Target, an ACT domain-containing protein from Alphaproteobacteria: MATSNTNTGEAGTPENDGAPPVACFSVLTEADPSAVPRVLEIFALRDLIPSQIHVTRSGGDNVRAPESELTIDVQVSGVGRDASEAIARKLRAIICVHSVLTSERQPHSSL

Starting nanobody, with residues numbered sequentially along the chain: QVQLVESGGGLVQAGGSLRLSCAASRRGLIIYTMAWFRQAPGKEREFVAKIRWRNGSATYGDSVKGRFTISRDKGKNTVYLQMDSLKPEDTAVYYCAAHAYVLDGGEKVYYDYWGQGTQVTVSS

All structures and binding effects described here are inferred by computation, not observed in experiments.

## Mutant 1: His99Ile

In the starting design, our initial reference, CDR3 residue His99 hydrogen-bonds to the target's Asp32 and rests against Asp32, Ile95 and Cys96. With isoleucine here, predicted affinity is far lower, and the swap is dropped. The mutant has no reliably modelled binding position. Isoleucine is branched and cannot donate a side-chain hydrogen bond, so it probably fits poorly beside the target's carboxylate.

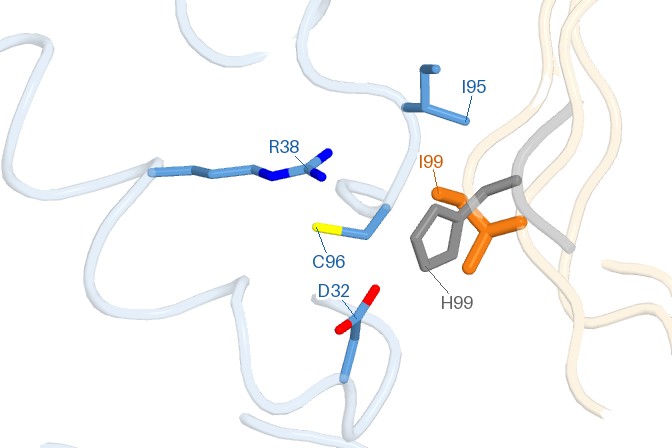
His99Ile near target Asp32, Arg38, Ile95 and Cys96, with the old side chain gray, the new one orange and target residues blue. Only one of the repeated predictions is pictured each time, with dashes for its possible hydrogen bonds; a bond that most other predictions lack is treated as absent in the text.

## Mutant 2: Arg52Ser

Arg52, in CDR2, forms salt bridges with target Glu30 and Glu69, lies against Glu69 and His98, and hydrogen-bonds to His98. The serine mutant is predicted to bind more weakly and is set aside. Its placement on the target is uncertain. Serine likely lacks both the reach and the positive charge that this acidic patch calls for.

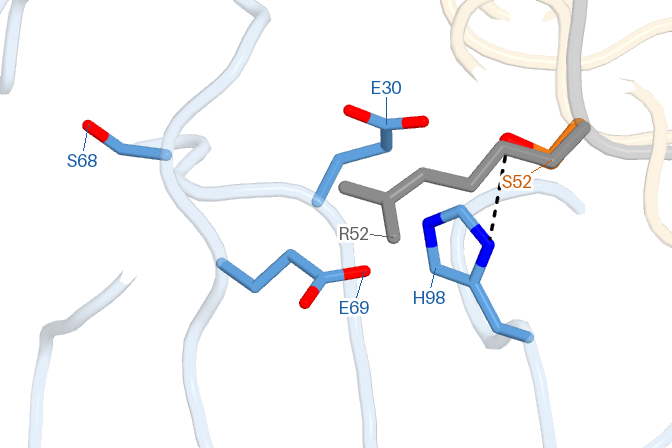
Arg52Ser with target Glu30, Ser68, Glu69 and His98.

## Mutant 3: Asp112Glu

CDR3 residue Asp112 pairs with the charge of target Arg38 and touches Ile95. Lengthening it to glutamate leaves predicted affinity about the same, so the reference stands. Glu112 keeps both interactions, while binder His99 gains contact with target Glu30 and binder Ala97 loses it with Ile95. Either acid seems able to reach the flexible arginine.

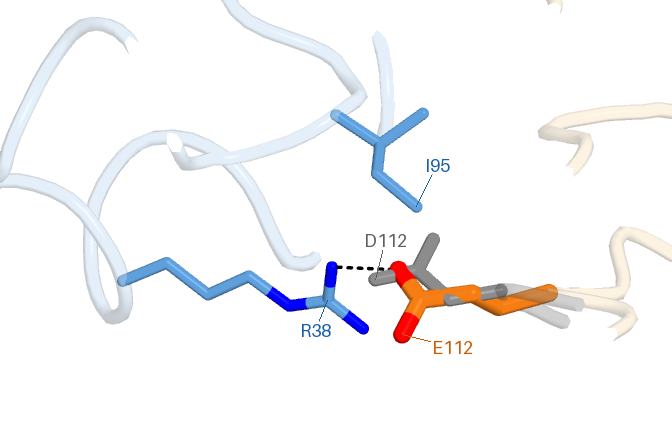
Asp112Glu beside target Arg38 and Ile95.

## Mutant 4: Tyr32Phe

Tyr32 of CDR1 lies against target Glu30. Removing its hydroxyl is computed to be roughly neutral, and the swap is not kept. Phenylalanine makes the same contact, which suggests that the hydroxyl contributes little.

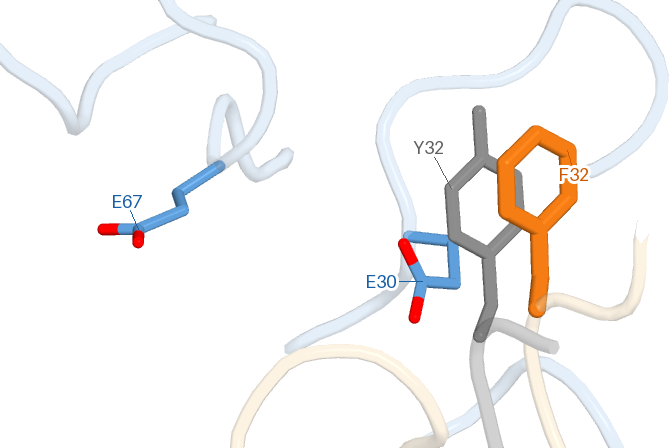
Tyr32Phe near target Glu30 and Glu67.

## Mutant 5: Lys50Val

Lys50, in CDR2, hydrogen-bonds to the target backbone at Arg92, Ile94 and Val97. Valine is computed to be strongly unfavorable, so lysine stays. No dependable complex emerges for the mutant. The target's carbonyl oxygens, where a helix gives way to a loop, probably form a nest for the lysine's ammonium group, and a short hydrocarbon cannot satisfy them.

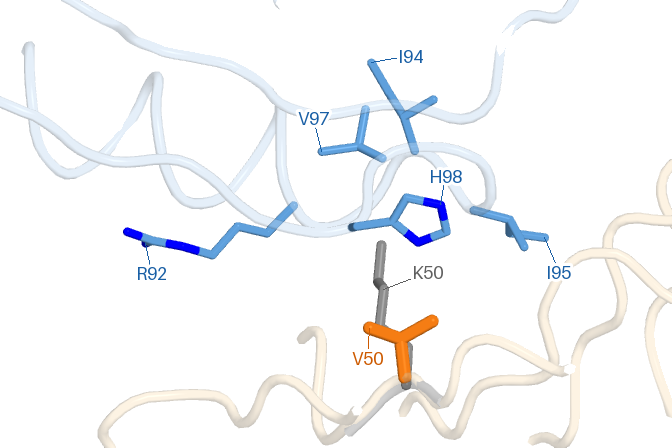
Lys50Val laid onto the earlier design's pose, with target Arg92, Ile94, Ile95, Val97 and His98.

## Mutant 6: Lys108Val

Lys108 sits in CDR3 and has no lasting contact with the target in this reference. Predicted affinity is lower with valine, and the swap is discarded. Val108 makes no persistent contact either, so direct interactions do not explain the result. A hydrophobic, beta-branched residue may disturb the loop's preferred shape.

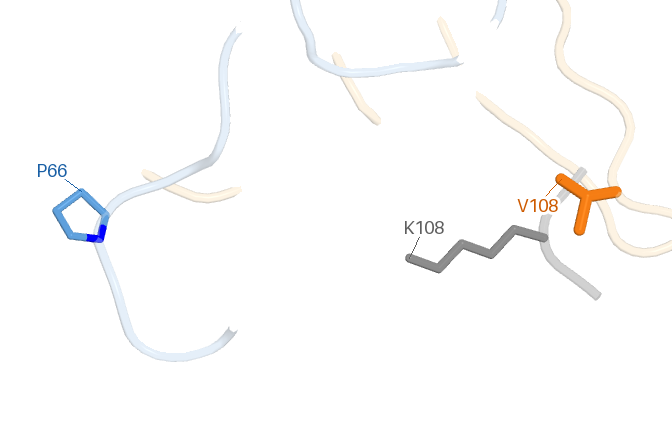
Lys108Val near target Pro66.

## Mutant 7: Tyr113Pro

Tyr113, at the end of CDR3, does not consistently touch the target. The proline mutant is predicted to bind about as well as the reference, which is retained. Pro113 also stays clear of the target, but binder Phe37, Ala97 and Asp112 lose their contacts with target Ile95. Proline may shift the base of the loop, though without an evident net cost.

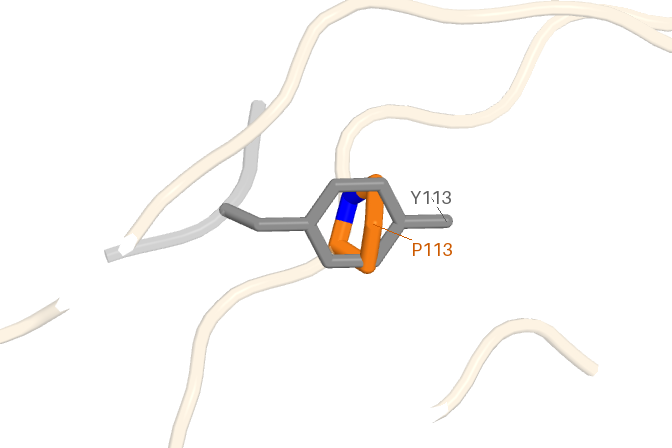
Tyr113Pro, with no target residue close enough to be drawn.

## Mutant 8: Tyr32Ala

This swap removes the CDR1 ring that leans on target Glu30. The mutant is predicted to bind more tightly and becomes the reference. Ala32 still touches Glu30, and binder His99 now does too, while binder Thr33 loses contact with target Ile95 and binder Arg52 no longer lies against Glu69. Since phenylalanine made little difference, the gain probably comes from shedding the ring's bulk, which may let Glu30 settle closer to the binder.

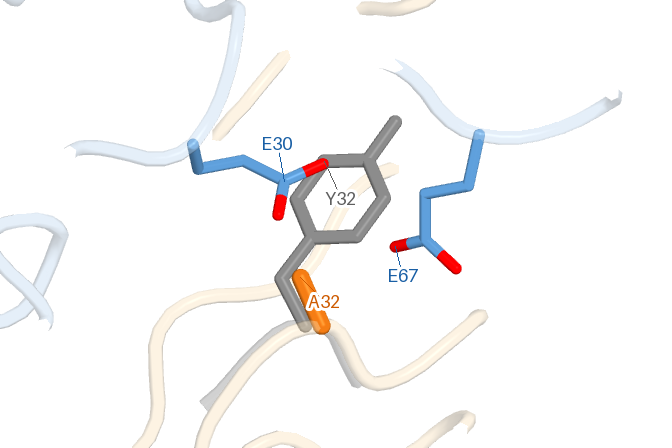
Tyr32Ala near target Glu30 and Glu67.

## Mutant 9: Glu107Arg

Glu107, in CDR3, has no stable partner on the target. Reversing its charge is computed to be favorable, and the reference now carries Tyr32Ala/Glu107Arg. Arg107 finds no stable partner either. Binder Arg52 even loses its hydrogen bond to target His98, and binder Tyr110 its contact with Pro33, so the contacts do not account for the gain. Longer-range attraction to acidic target residues such as Asp61 is one possibility.

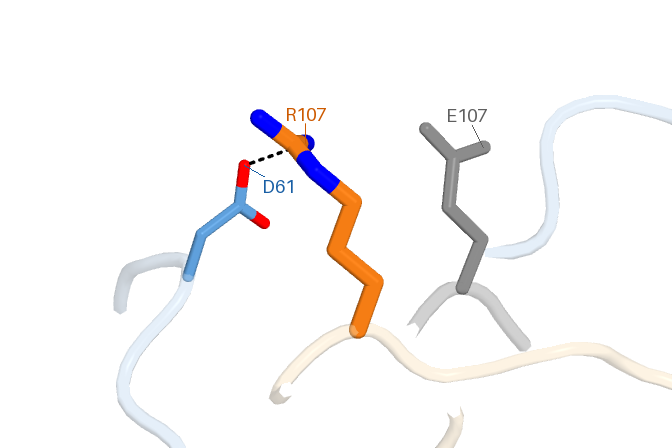
Glu107Arg near target Asp61.

## Mutant 10: Tyr101Thr

Tyr101 is a CDR3 residue with no sustained target contact. With threonine, the design is predicted to bind more weakly, so tyrosine remains. Thr101 does not engage the target, but other binder residues suffer: His99 no longer presses against target Asp32, and Tyr110 loses its hydrogen bond to Glu30 and its contact with Ala31. The ring may brace CDR3 so that these residues stay in place.

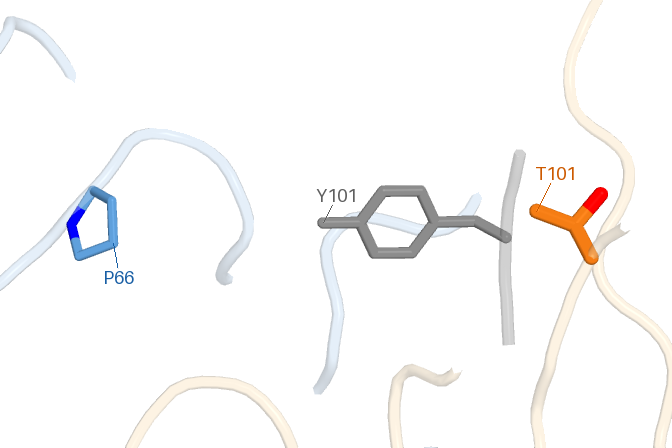
Tyr101Thr near target Pro66.

## Mutant 11: Lys50Leu

Leucine replaces the CDR2 lysine that bonds to the backbone of target Arg92, Ile94 and Val97. Predicted affinity is much lower, and the reference is unchanged. The mutant cannot be placed on the target with any certainty. Leucine reaches farther than valine yet fares similarly, which points to the missing charged hydrogen-bond donor as the likely cause.

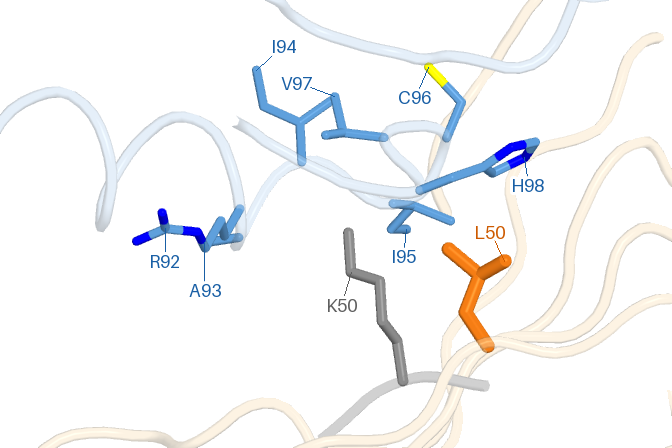
Lys50Leu with target Arg92, Ala93, Ile94, Ile95, Cys96, Val97 and His98.

## Mutant 12: Thr59Ser

Thr59, in CDR2, rests on target Arg92 and hydrogen-bonds to the backbone of His98. Serine is computed to make little difference and is not adopted. Ser59 only grazes His98, so the threonine's interactions appear to be dispensable.

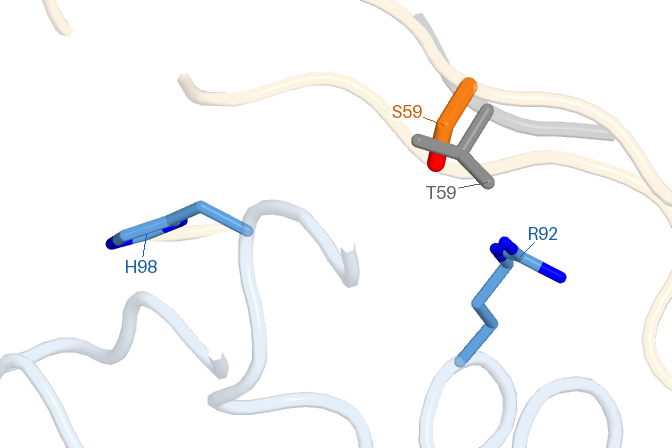
Thr59Ser beside target Arg92 and His98.

## Mutant 13: Gly106Trp

Gly106, in the middle of CDR3, brushes target Asn62 and Val63. Predicted affinity is essentially unchanged with tryptophan, and glycine is retained. The indole makes only glancing contact with target Asp61. There seems to be room for a large side chain here, but no pocket to bury it in.

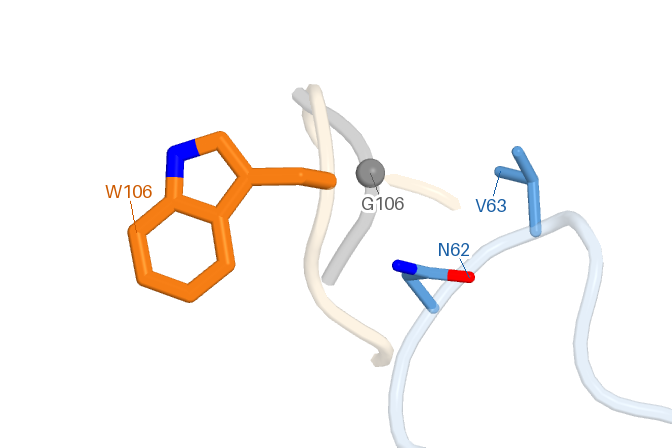
Gly106Trp near target Asn62 and Val63.

## Mutant 14: Lys50Tyr

Tyrosine takes the place of the CDR2 lysine and its hydrogen bonds to the target backbone at Arg92, Ile94 and Val97. This mutant is predicted to bind far more weakly and is dropped. Its modelled binding position is unreliable. A neutral hydroxyl on a rigid ring apparently cannot stand in for an ammonium group. As with valine and leucine, the positive charge among the carbonyls is gone.

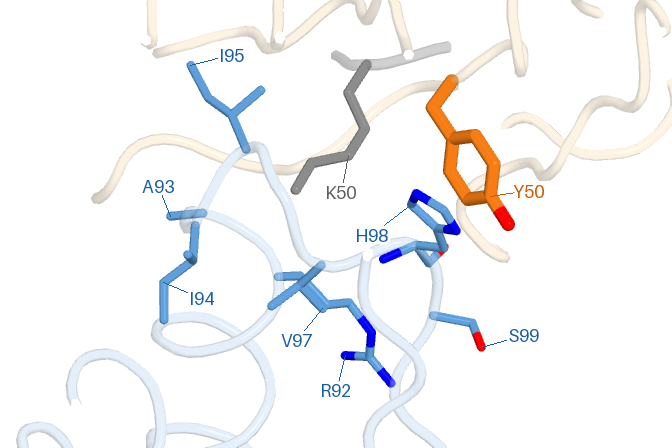
Lys50Tyr with target Arg92, Ala93, Ile94, Ile95, Val97, His98 and Ser99.

## Mutant 15: Ala97Trp

Binder Ala97, at the base of CDR3, lightly touches target Ile95. Tryptophan is computed to be highly unfavorable, so alanine stays. The mutant yields no well-defined complex. The indole probably fills space that Ile95 needs, or crowds the binder residues around it.

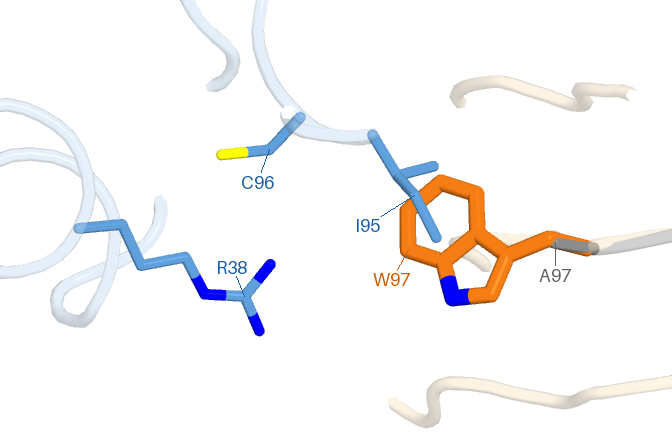
Ala97Trp laid onto the earlier design's pose, with target Arg38, Ile95 and Cys96.

## Mutant 16: Gly106Met

Methionine replaces the CDR3 glycine that skims target Asn62 and Val63. The mutant is predicted to bind about as tightly as the reference and is not carried forward. Met106 has the same faint contacts. Together with the tryptophan result, this suggests a tolerant position at the edge of the interface.

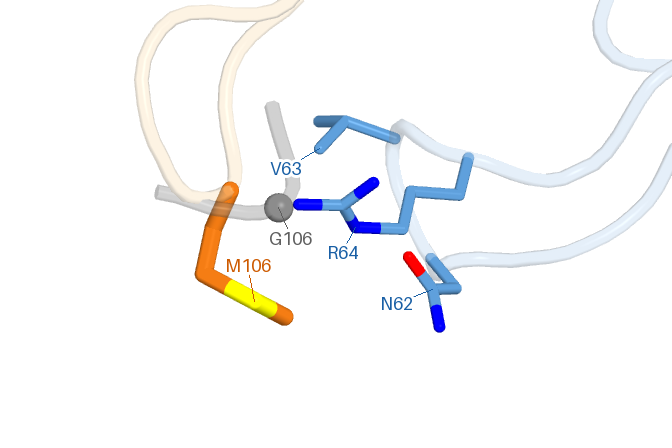
Gly106Met near target Asn62, Val63 and Arg64.

## Mutant 17: Asp112Tyr

In the current reference, Asp112 of CDR3 forms a salt bridge with target Arg38. Predicted affinity is higher with tyrosine, and the swap joins the reference. Tyr112 hydrogen-bonds to Arg38 and lies against both Arg38 and Ile95. Elsewhere, binder Arg54 and Lys108 gain salt bridges to target Glu69 and Glu30, respectively. Binder Phe47 loses contact with target Arg92, binder His99 with Ile95, and binder Thr59 gives up its bond to the His98 backbone.

Glutamate kept the charge and brought no gain. Tyrosine likely helps because it covers nonpolar surface while still offering the arginine a polar partner, though the wider rearrangement may also contribute.

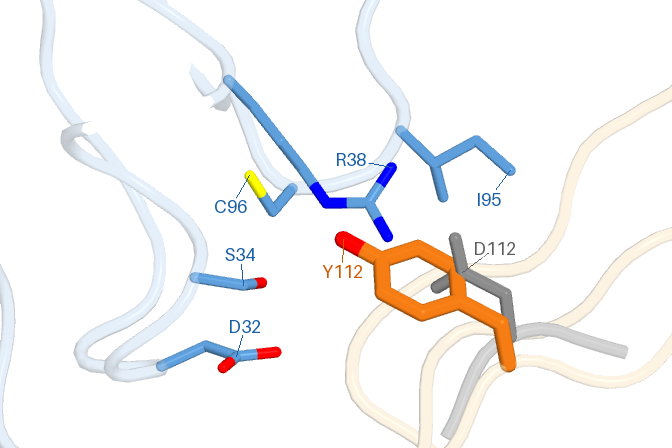
Asp112Tyr with target Asp32, Ser34, Arg38, Ile95 and Cys96.

## Mutant 18: Lys108Asp

CDR3 residue Lys108 now forms a salt bridge with target Glu30, touches Pro66 and hydrogen-bonds to its backbone. The charge reversal is computed to be about neutral, so lysine is kept. Asp108 instead pairs with target Arg64, lies against Arg64 and Ala65, and bonds to the Ala65 backbone. Binder Arg54, Tyr101 and Asp104 also pick up contacts with target Pro66, Ala65 and Arg64, respectively.

The new interactions probably offset those lost. This position seems to accept either charge, whereas valine, tried in an earlier reference, offered none.

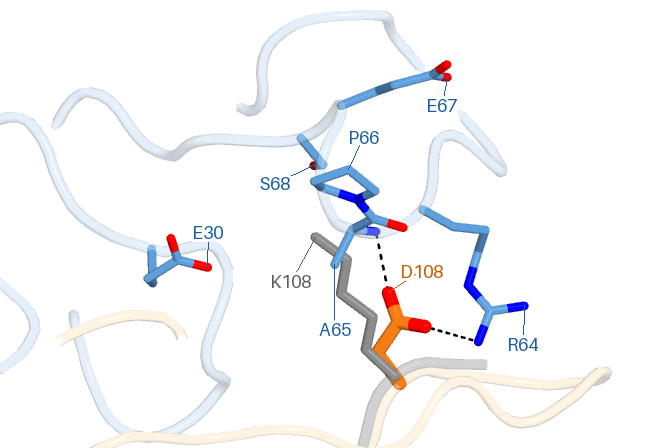
Lys108Asp with target Glu30, Arg64, Ala65, Pro66, Glu67 and Ser68.

## Final design

The best design is mutant 17, which carries Tyr32Ala/Glu107Arg/Asp112Tyr. It is predicted to bind far more tightly than the starting nanobody, and its interface is modelled with confidence.

Final sequence: QVQLVESGGGLVQAGGSLRLSCAASRRGLIIATMAWFRQAPGKEREFVAKIRWRNGSATYGDSVKGRFTISRDKGKNTVYLQMDSLKPEDTAVYYCAAHAYVLDGGRKVYYYYWGQGTQVTVSS

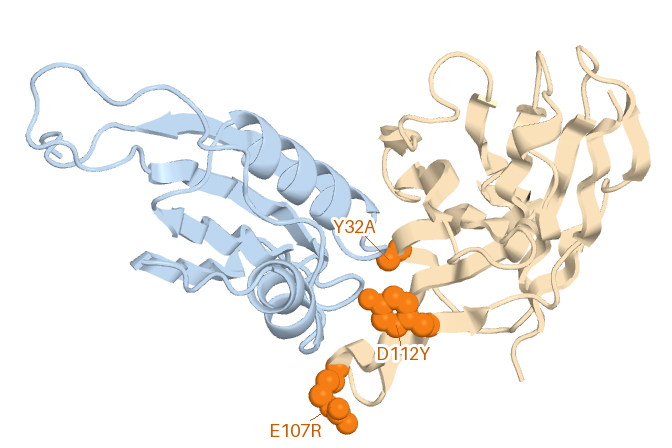
The whole final complex, with the target pale blue, the binder pale orange and side chains that differ from the start as orange spheres.

## What the target wants from a binder

The predictions favor lysine at binder position 50, bonding to the target backbone at Arg92, Ile94 and Val97, and histidine at 99, bonding to target Asp32. Around target Ile95, they favor a nonpolar lining from binder Thr33, Phe37 and Tyr112, with a small residue at 97. Tyrosine suits position 112 better than either acid, probably because it serves both Arg38 and Ile95.

The target's acidic patch is best met with long, positive or hydrogen-bonding side chains. Binder Arg52 and Arg54 pair with Glu69, while Lys108 and Tyr110 engage Glu30. Nearby, the predictions prefer alanine to a ring at binder position 32, arginine to glutamate at 107, and tyrosine to threonine at 101, likely for loop support. In the framework, Phe47 touches target Ala93 and Asp62 pairs with Arg89, though neither was varied.

The computed results argue against uncharged replacements for binder Lys50, a short side chain at 52, branched hydrophobic residues at 99 or 108, and bulk at 97. Binder positions 59, 106 and 113 tolerate the swaps tried, with no predicted gain.